The starting design was a nanobody (VHH) modelled against a cyclic-phosphate processing receiver domain-containing protein from Alphaproteobacteria. All structures and binding effects here are predictions, not measurements, and may be mistaken.

Target: MRIFLNDERLPPEDGKGWIIVRSVGDAITWVEANGFPVFVSFDNDLGEREPEGRCFASWLLELDMDLGDMPEDFAFYVHSQNVVAADHIRSRIDGHLAERTREKAAGRPWPPQRPREPWGRLG

Starting nanobody: QVQLQESGGGLVQAGGSLRLSCAASGRIFILLAMGWFRQAPGKEREFVTAIRWSSGRTNYADSVKGRFTISRDNAKNTAYLQMNSLKPEDTAVYYCAGVVITGDSPDGYEIYWGQGTQVTVSS

In silico complex, binder last:
């Protein structure tokens, strides 16, 4: 299950079977119905009245912190031409994947099992 | 940016019921969780309950388990707190809180608070 997030463009014609979503809201709806994707290609700028693609990245990471559903082979690409936002998305996801790897290597369960005050894992 | 509109408080006799509502609105945002805290006179604000927006998972303070039920309507960005079997010790100002991702919080989420609503339980 591969997601291509872009408000206008089509994914590359590479035969990989992309699911095309045109907004963060549509992406979240799809994930809630179909499960955590194994691959996401992010755009950031999705329209004036739409959350930016980095918000979808943050939402996915919080979902993994809550449910631990991110596949072990999860990978991503950022196809946004907004360099600052693209670097931001990469840094956020790379940091999360590194933490997940460190916790598993130390023998600790993922997601972290202790509740956060007062919201549990979210807060 | 994001506003939490609360309703549903009031005066009720012990053993009675009340239903609180909290609706999130404003510019572009993504809900991660909503919940309630309460503060009685002379006491610190304490956690009551929360619901995770994507999963629907709930947490309850021990003092309200079995009597209070939190729910949500995803389409309306609204959480509801059904309070049954109310006791005088439930008397407090109840504050809705929301955990959101906005375009102005590039590295995480923010917590927004409602104005508070008085719940008074007479004996």
């Amino acid at each position: 299950m591969r997601i291509f997030l872009n408000d206008e463009r089509l994914p590359p014609e590479d035969g990989k079977g992309w699911i095309i979503v045109r907004s963060v809201g549509d992406a979240i709806t799809w994930v809630e119905a179909n499960g955590f994707p194994v691959f996401v290609s992010f755009d950031n700028d999705l329209g004036e009245r739409e959350p930016e693609g980095r918000c979808f990245a943050s939402w996915l990471l919080e979902l993994d912190m809550d449910l631990g559903d991110m596949p072990e082979d999860f990978a991503f690409y950022v196809h946004s031409q907004n360099v600052v936002a693209a670097d931001h998305i990469r840094s956020r996801i790379d940091g999360h994947l590194a933490e997940r790897t460190r916790e598993k290597a130390a023998g600790r369960p993922w997601p972290p099992q202790r509740p956060r005050e007062p919201w549990g894992r979210l807060g | 940016q994001v506003q939490l509109q609360e309703s549903g408080g009031g005066l009720v006799q012990a053993g009675g019921s009340l239903r609180l509502s909290c609706a999130a609105s404003g510019r572009i945002f993504i809900l991660l969780a909503m919940g309630w805290f309460r503060q009685a006179p002379g006491k610190e604000r304490e956690f009551v309950t929360a619901i995770r927006w994507s999963s629907g998972r709930t947490n309850y303070a021990d003092s309200v388990k079995g009597r209070f039920t939190i729910s949500r309507d995803n389409a309306k960005n609204t959480a509801y707190l059904q309070m049954n079997s109310l006791k005088p010790e439930d008397t407090a100002v109840y504050y809705c809180a929301g955990v959101v991702i906005t375009g102005d919080s590039p590295d995480g989420y923010e917590i927004y608070w409602g104005q508070g609503t008085q719940v008074t339980v007479s004996s």

Numbering runs sequentially along each chain, not by an antibody scheme. The binder's CDR1 and CDR3 lay across the target's helices, with I30 against target V24, I28, P51 and C55, and I101 against target C55, S58 and W59. In CDR2, R52 and R57 formed salt bridges with target D66, while binder A33, F37, A50 and V99 gathered around the target's loop residue W119. Each step was compared with the reference, the best design up to that point.

The first step combined R52S in CDR2 with Y109L in CDR3. R52 had paired with target D66 and touched L122, and Y109 had rested on target E62. The predicted outcome was a loss of binding. S52 and L109 only grazed the target, and the pose moved, taking binder I28 off the target's R49–P51 loop. Losing the charge pair, the aromatic surface or both probably accounted for it.

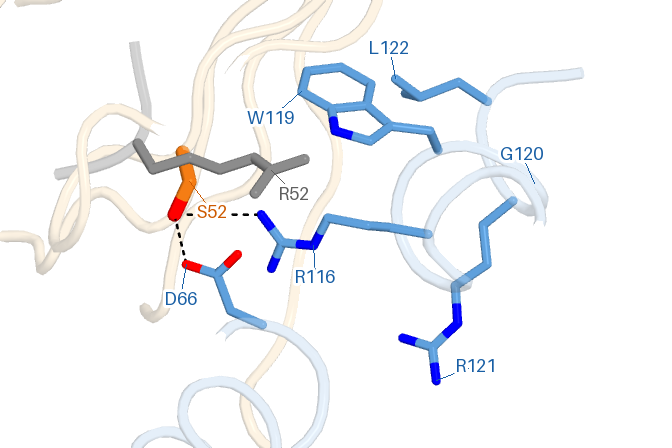
R52S near target D66, W119 and L122, with the old side chain gray, the new one orange and target residues blue. The close-ups each come from a single predicted structure, whose polar contacts are dashed; the text follows the consensus of the predictions, so the two can differ.

Next came S54A in CDR2 with G103L in CDR3. S54 had hydrogen-bonded to target E32 and touched W59, while the backbone of G103 bonded to target R54. Given these substitutions, predicted binding dropped. Both bonds disappeared, and L103 lay against target E52 and C55 in a shifted pose. Leucine may have crowded a spot suited to glycine, though its effect was not separated from that of S54A.

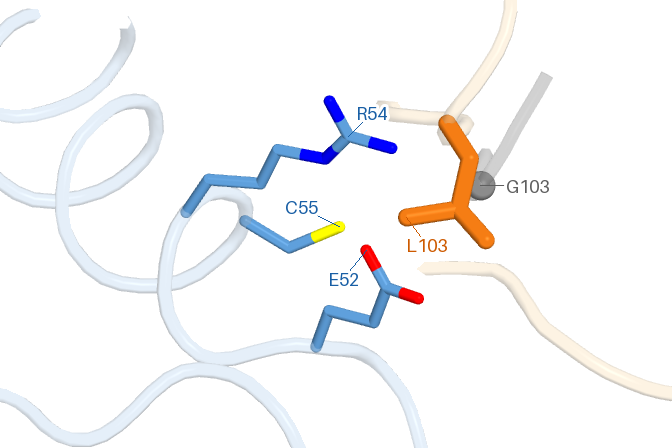
G103L beside target E52, R54 and C55.

D107A altered a CDR3 residue whose backbone had bonded to target R92. As a result, predicted affinity increased, and this design became the reference. A107 itself made little contact, lying just within reach of target E62, while binder V99 gained contact with target P118. The original bond had not required aspartate's side chain, so removing a negative charge near an acidic surface may have helped.

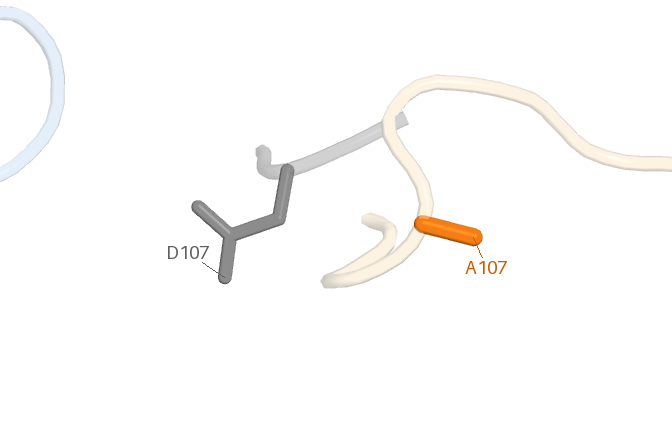
D107A, with the old binder laid onto the new pose and no target residue close enough to draw.

The following step paired L32Y in CDR1 with S54A. L32 had touched only target E62, and S54 still bonded to target E32. With both made, predicted affinity climbed, and they joined D107A in the reference. Y32 spread across target W59, E62, L63 and D66 and hydrogen-bonded to D66, while A54 rested on target E32. Tyrosine plausibly suited this helix by offering a ring for its nonpolar surface and a hydroxyl for its acid, but neither substitution was tested alone.

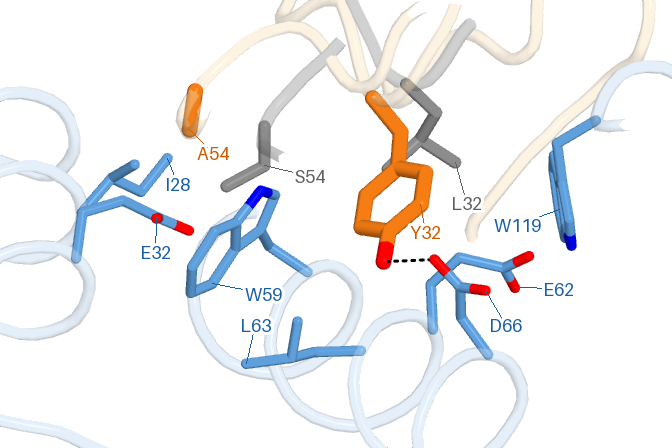
L32Y and S54A with target E32, W59, E62, L63 and D66.

G103K put lysine in place of the glycine whose backbone bonded to target R54. The outcome was a large predicted loss of binding. K103 touched target E52 without forming a salt bridge, the backbone bond vanished, and the shifted pose drew binder Y32 away from target L63 and D66. The loop apparently had little room for a side chain here.

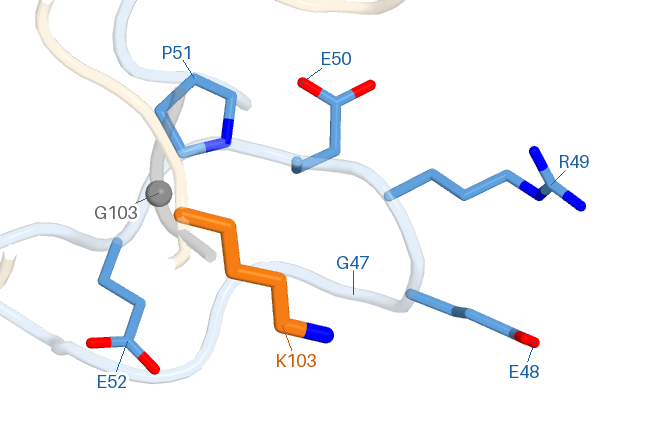
G103K near target residues G47 to E52, with the old binder laid onto the new pose.

Y32I and G103D then replaced the tyrosine covering the target's W59–D66 patch and the glycine bonded to target R54. Predicted binding fell sharply. I32 reached only target E62. D103 kept the bond to target R54 and added one to the backbone of E52, but brought its charge close to that glutamate's. Reduced coverage and charge repulsion could each have contributed.

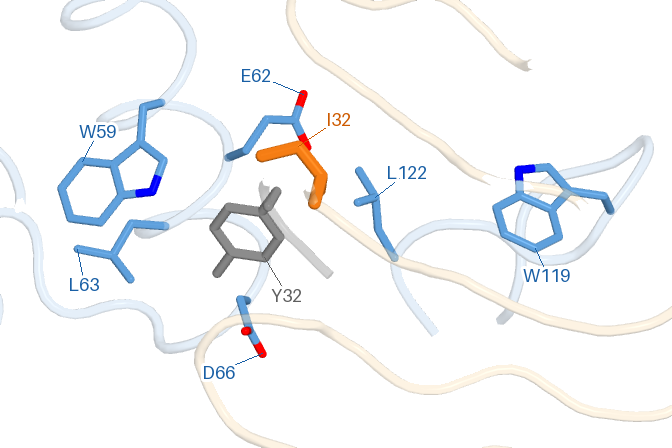
Y32I facing target W59, E62, L63 and D66.

A107W enlarged a residue that had only brushed target R92. As a result, predicted affinity decreased greatly. The tryptophan made only glancing contact with target S58 and R92, and binder Y32 lost its packing against target L63 and D66 as the pose changed. The ring seemed to displace the binder without finding a pocket.

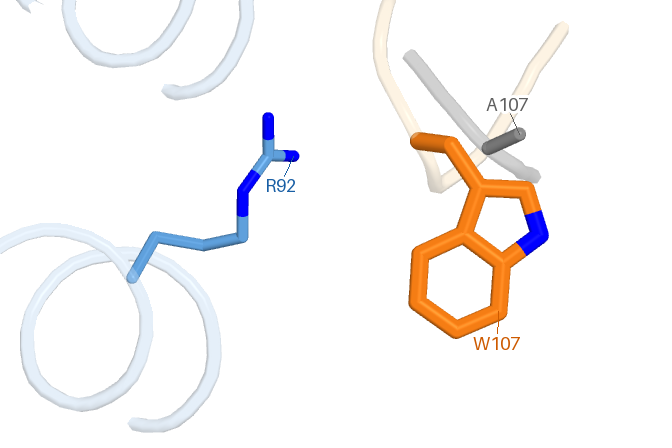
A107W near target R92, with the old binder laid onto the new pose.

Another step combined Y32L with G108E in CDR3. Y32 had covered the W59–D66 patch, and G108 had lain lightly against target S58 and R92. With this pair, predicted affinity fell a long way. E108 formed a salt bridge with target R92 and hydrogen bonds to S58 and H88, but L32 touched only target E62 and the pose shifted. The new polar contacts apparently could not offset the missing tyrosine, the displacement or both.

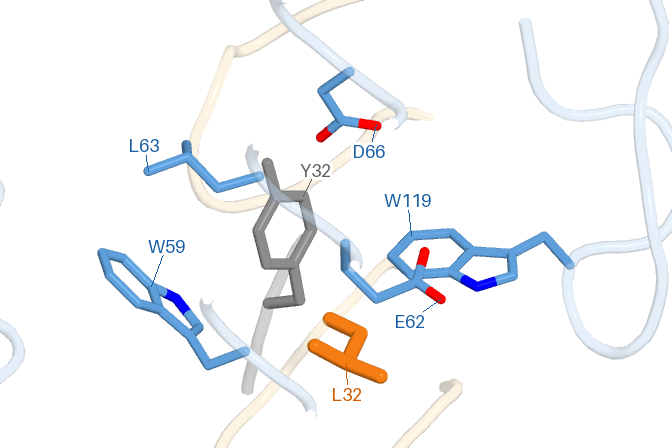
Y32L with target W59, E62, L63 and D66.

A107D restored the original aspartate in place of the alanine skimming target R92. The predicted outcome was a large loss of binding. D107 found no stable partner, and in the altered pose binder Y32 lost target W59, L63 and its bond to D66. Together with D107A and A107W, this suggested that the position favored a small, uncharged side chain.

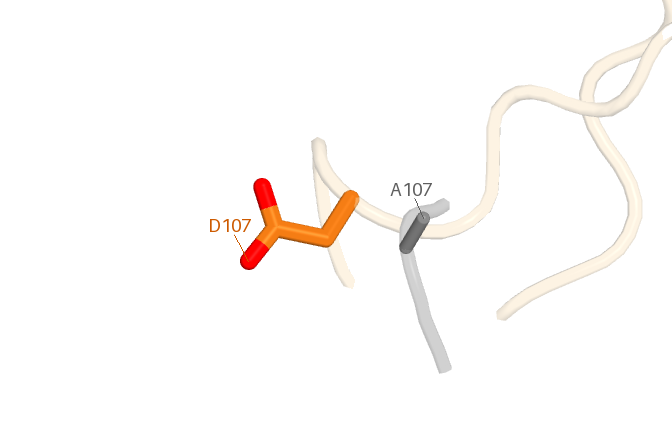
A107D, with the old binder laid onto the new pose and no target residue near enough to show.

Y32K came with S105A, changing the tyrosine on the W59–D66 patch and a CDR3 serine whose backbone bonded to target R92. Given the pair, predicted binding dropped steeply. K32 formed a salt bridge with target E62 but left the rest of the patch, and A105 had no lasting contact in the shifted pose. A charge pair was probably a poor exchange for the ring, although S105A may have shared the cost.

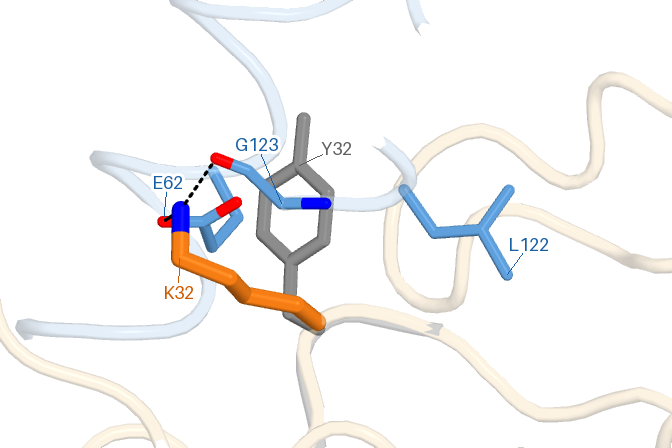
Y32K near target E62, L122 and G123, with the old binder laid onto the new pose.

I111H changed a CDR3 residue that had no consistent contact with the target. As a result, predicted affinity decreased markedly. H111 settled against target W119 and L122, and the pose shifted, with target P118 leaving binder F37 for A33 and A50. These contacts did not clearly explain the loss.

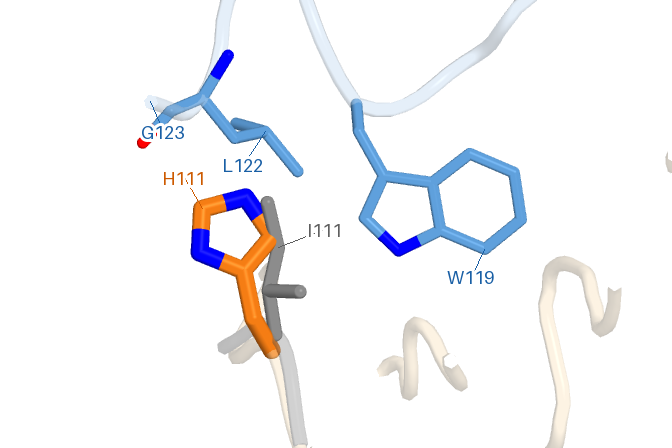
I111H near target W119, L122 and G123, with the old binder laid onto the new pose.

Y32R and T102R placed arginines at the tyrosine's position on the W59–D66 patch and at a CDR3 threonine that grazed target C55. Where both were made, predicted affinity was much lower. R32 paired with target E62 but sat near the like charge of target R116, and R102 still only grazed C55. As with the other replacements for Y32, lost coverage of the helix was a likely contributor, though it was not isolated.

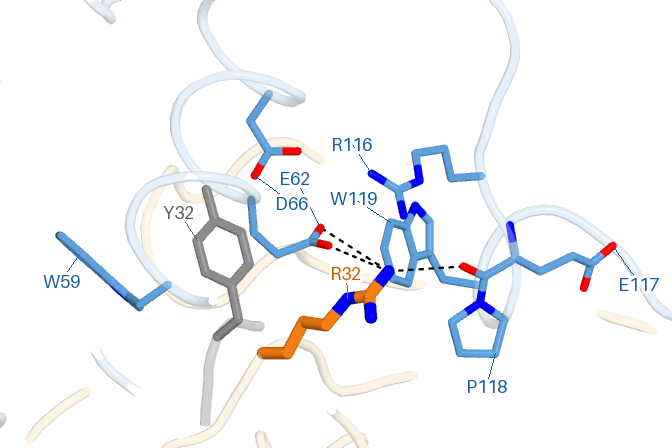
Y32R among target W59, E62, D66 and R116.

A97Q lengthened a residue at the base of CDR3 that had just reached target P118. The outcome was no real change in predicted binding, and the reference was kept. Q97 lay against target W119, while binder F37 lost target E117. The site seemed to have room for glutamine, with one contact roughly replacing another.

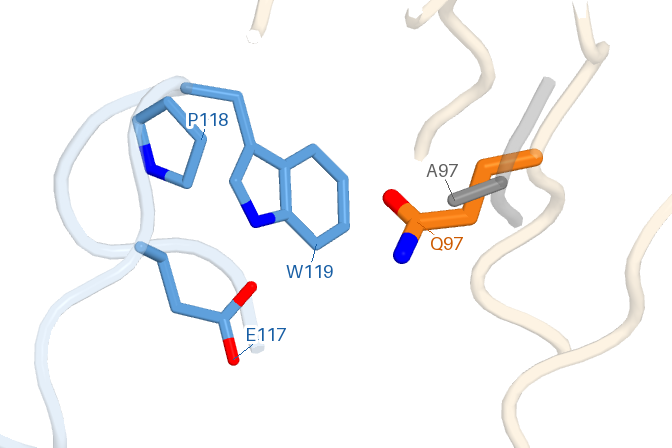
A97Q beside target E117, P118 and W119.

G108I introduced a branched side chain where glycine had lightly touched target S58 and R92. Predicted binding dropped severely. The variant could not be placed with confidence, so its contacts were unknown. As G108E had also appeared in a much poorer design, CDR3 may have needed glycine's small size or backbone flexibility here.

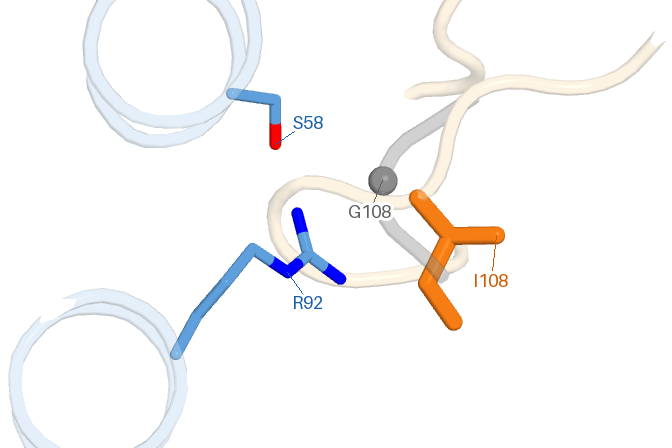
G108I near target S58 and R92, with the variant laid onto the earlier design's pose.

I30S changed the CDR1 isoleucine nestled among target V24, I28, P51 and C55. As a result, predicted affinity decreased sharply, and no reliable pose emerged. A short, polar serine would be expected to leave this hydrophobic patch unfilled, which suggested that the isoleucine had served as an anchor.

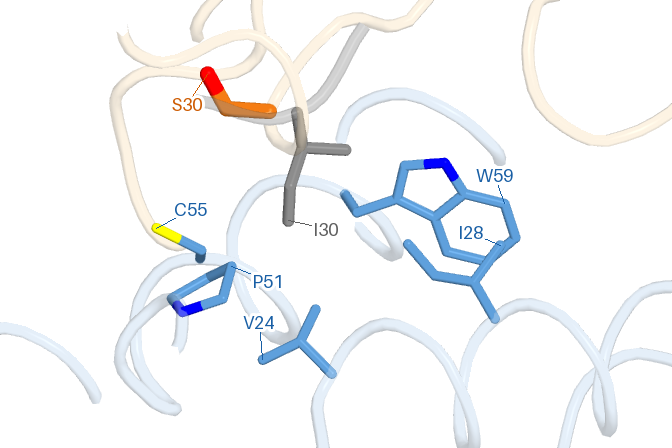
I30S by target V24, I28, P51 and C55, with the variant laid onto the earlier design's pose.

S55N and N59L were made together in CDR2, where S55 had skimmed target E32 and N59 had no regular partner. With both in place, predicted affinity was preserved, and neither was carried forward. N55 touched target E32, L59 touched target L122, and binder R52 moved its salt bridge from target D66 to E32. The added contacts may have been offset by those lost at binder I30 and F37.

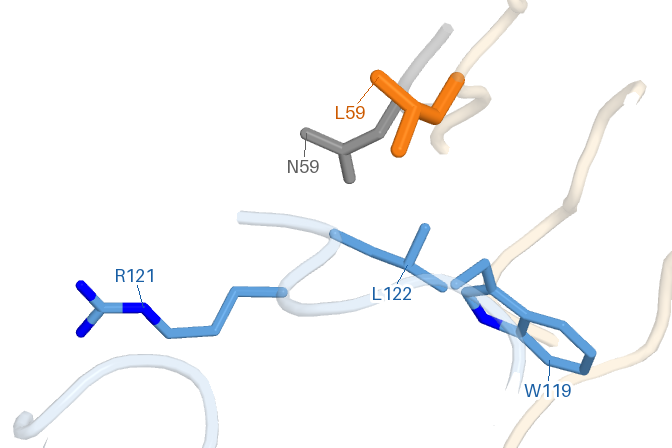
N59L near target W119, R121 and L122.

I28T in CDR1 was combined with G103Y. Binder I28 had lain along target R49, E50 and P51, and G103 had bonded to target R54. The predicted outcome was a large loss of binding. T28 retained only target P51, Y103 leaned on target R54 without the backbone bond, and the shifted pose pulled binder Y32 off much of its patch. This fitted a preference for glycine at 103, though the smaller T28 could also have mattered.

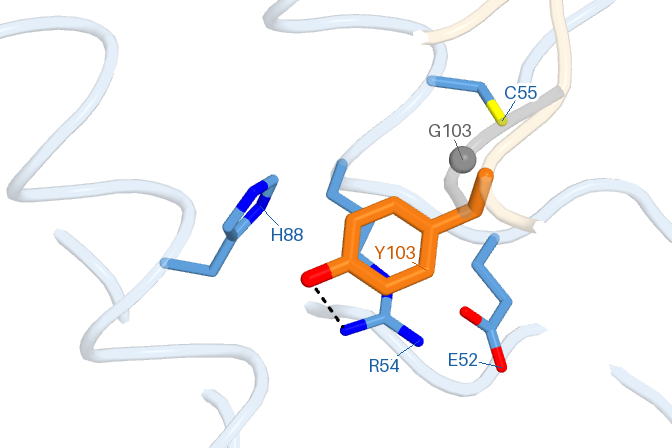
G103Y with target E52, R54, C55 and H88.

The best design overall carried L32Y, S54A and D107A. It was predicted to bind far better than the start, with a confidently modelled interface.

Final nanobody: QVQLQESGGGLVQAGGSLRLSCAASGRIFILYAMGWFRQAPGKEREFVTAIRWASGRTNYADSVKGRFTISRDNAKNTAYLQMNSLKPEDTAVYYCAGVVITGDSPAGYEIYWGQGTQVTVSS

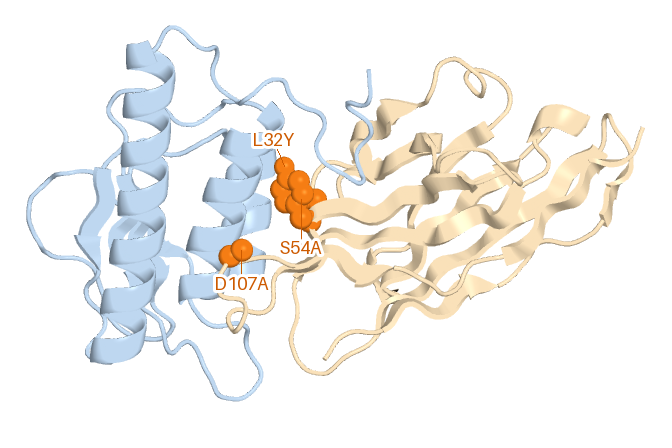
The final complex, with the target pale blue, the binder pale orange and the side chains that differ from the start as orange spheres.

Against this target, the predictions favored a hydrophobic side chain at binder position 30 for the patch around target V24, I28, P51 and C55, and tyrosine at 32 to cover target W59, E62 and L63 and bond to D66. Binder I28 and I101 supplied further nonpolar packing, while A33, F37, A50 and V99 held the target's E117–W119 loop. Salt bridges joined binder R52 to target D66 and binder D104 to target R54.

In CDR3, the predictions favored glycine at 103 and 108 and alanine at 107, in a loop that bonded through its backbone to target R54 and R92. Substitutions at 55, 59 and 97 were tolerated without predicted gain. They disfavored serine at 30, aspartate or tryptophan at 107, histidine at 111, and every design that replaced Y32 or either glycine, even when it gained a salt bridge.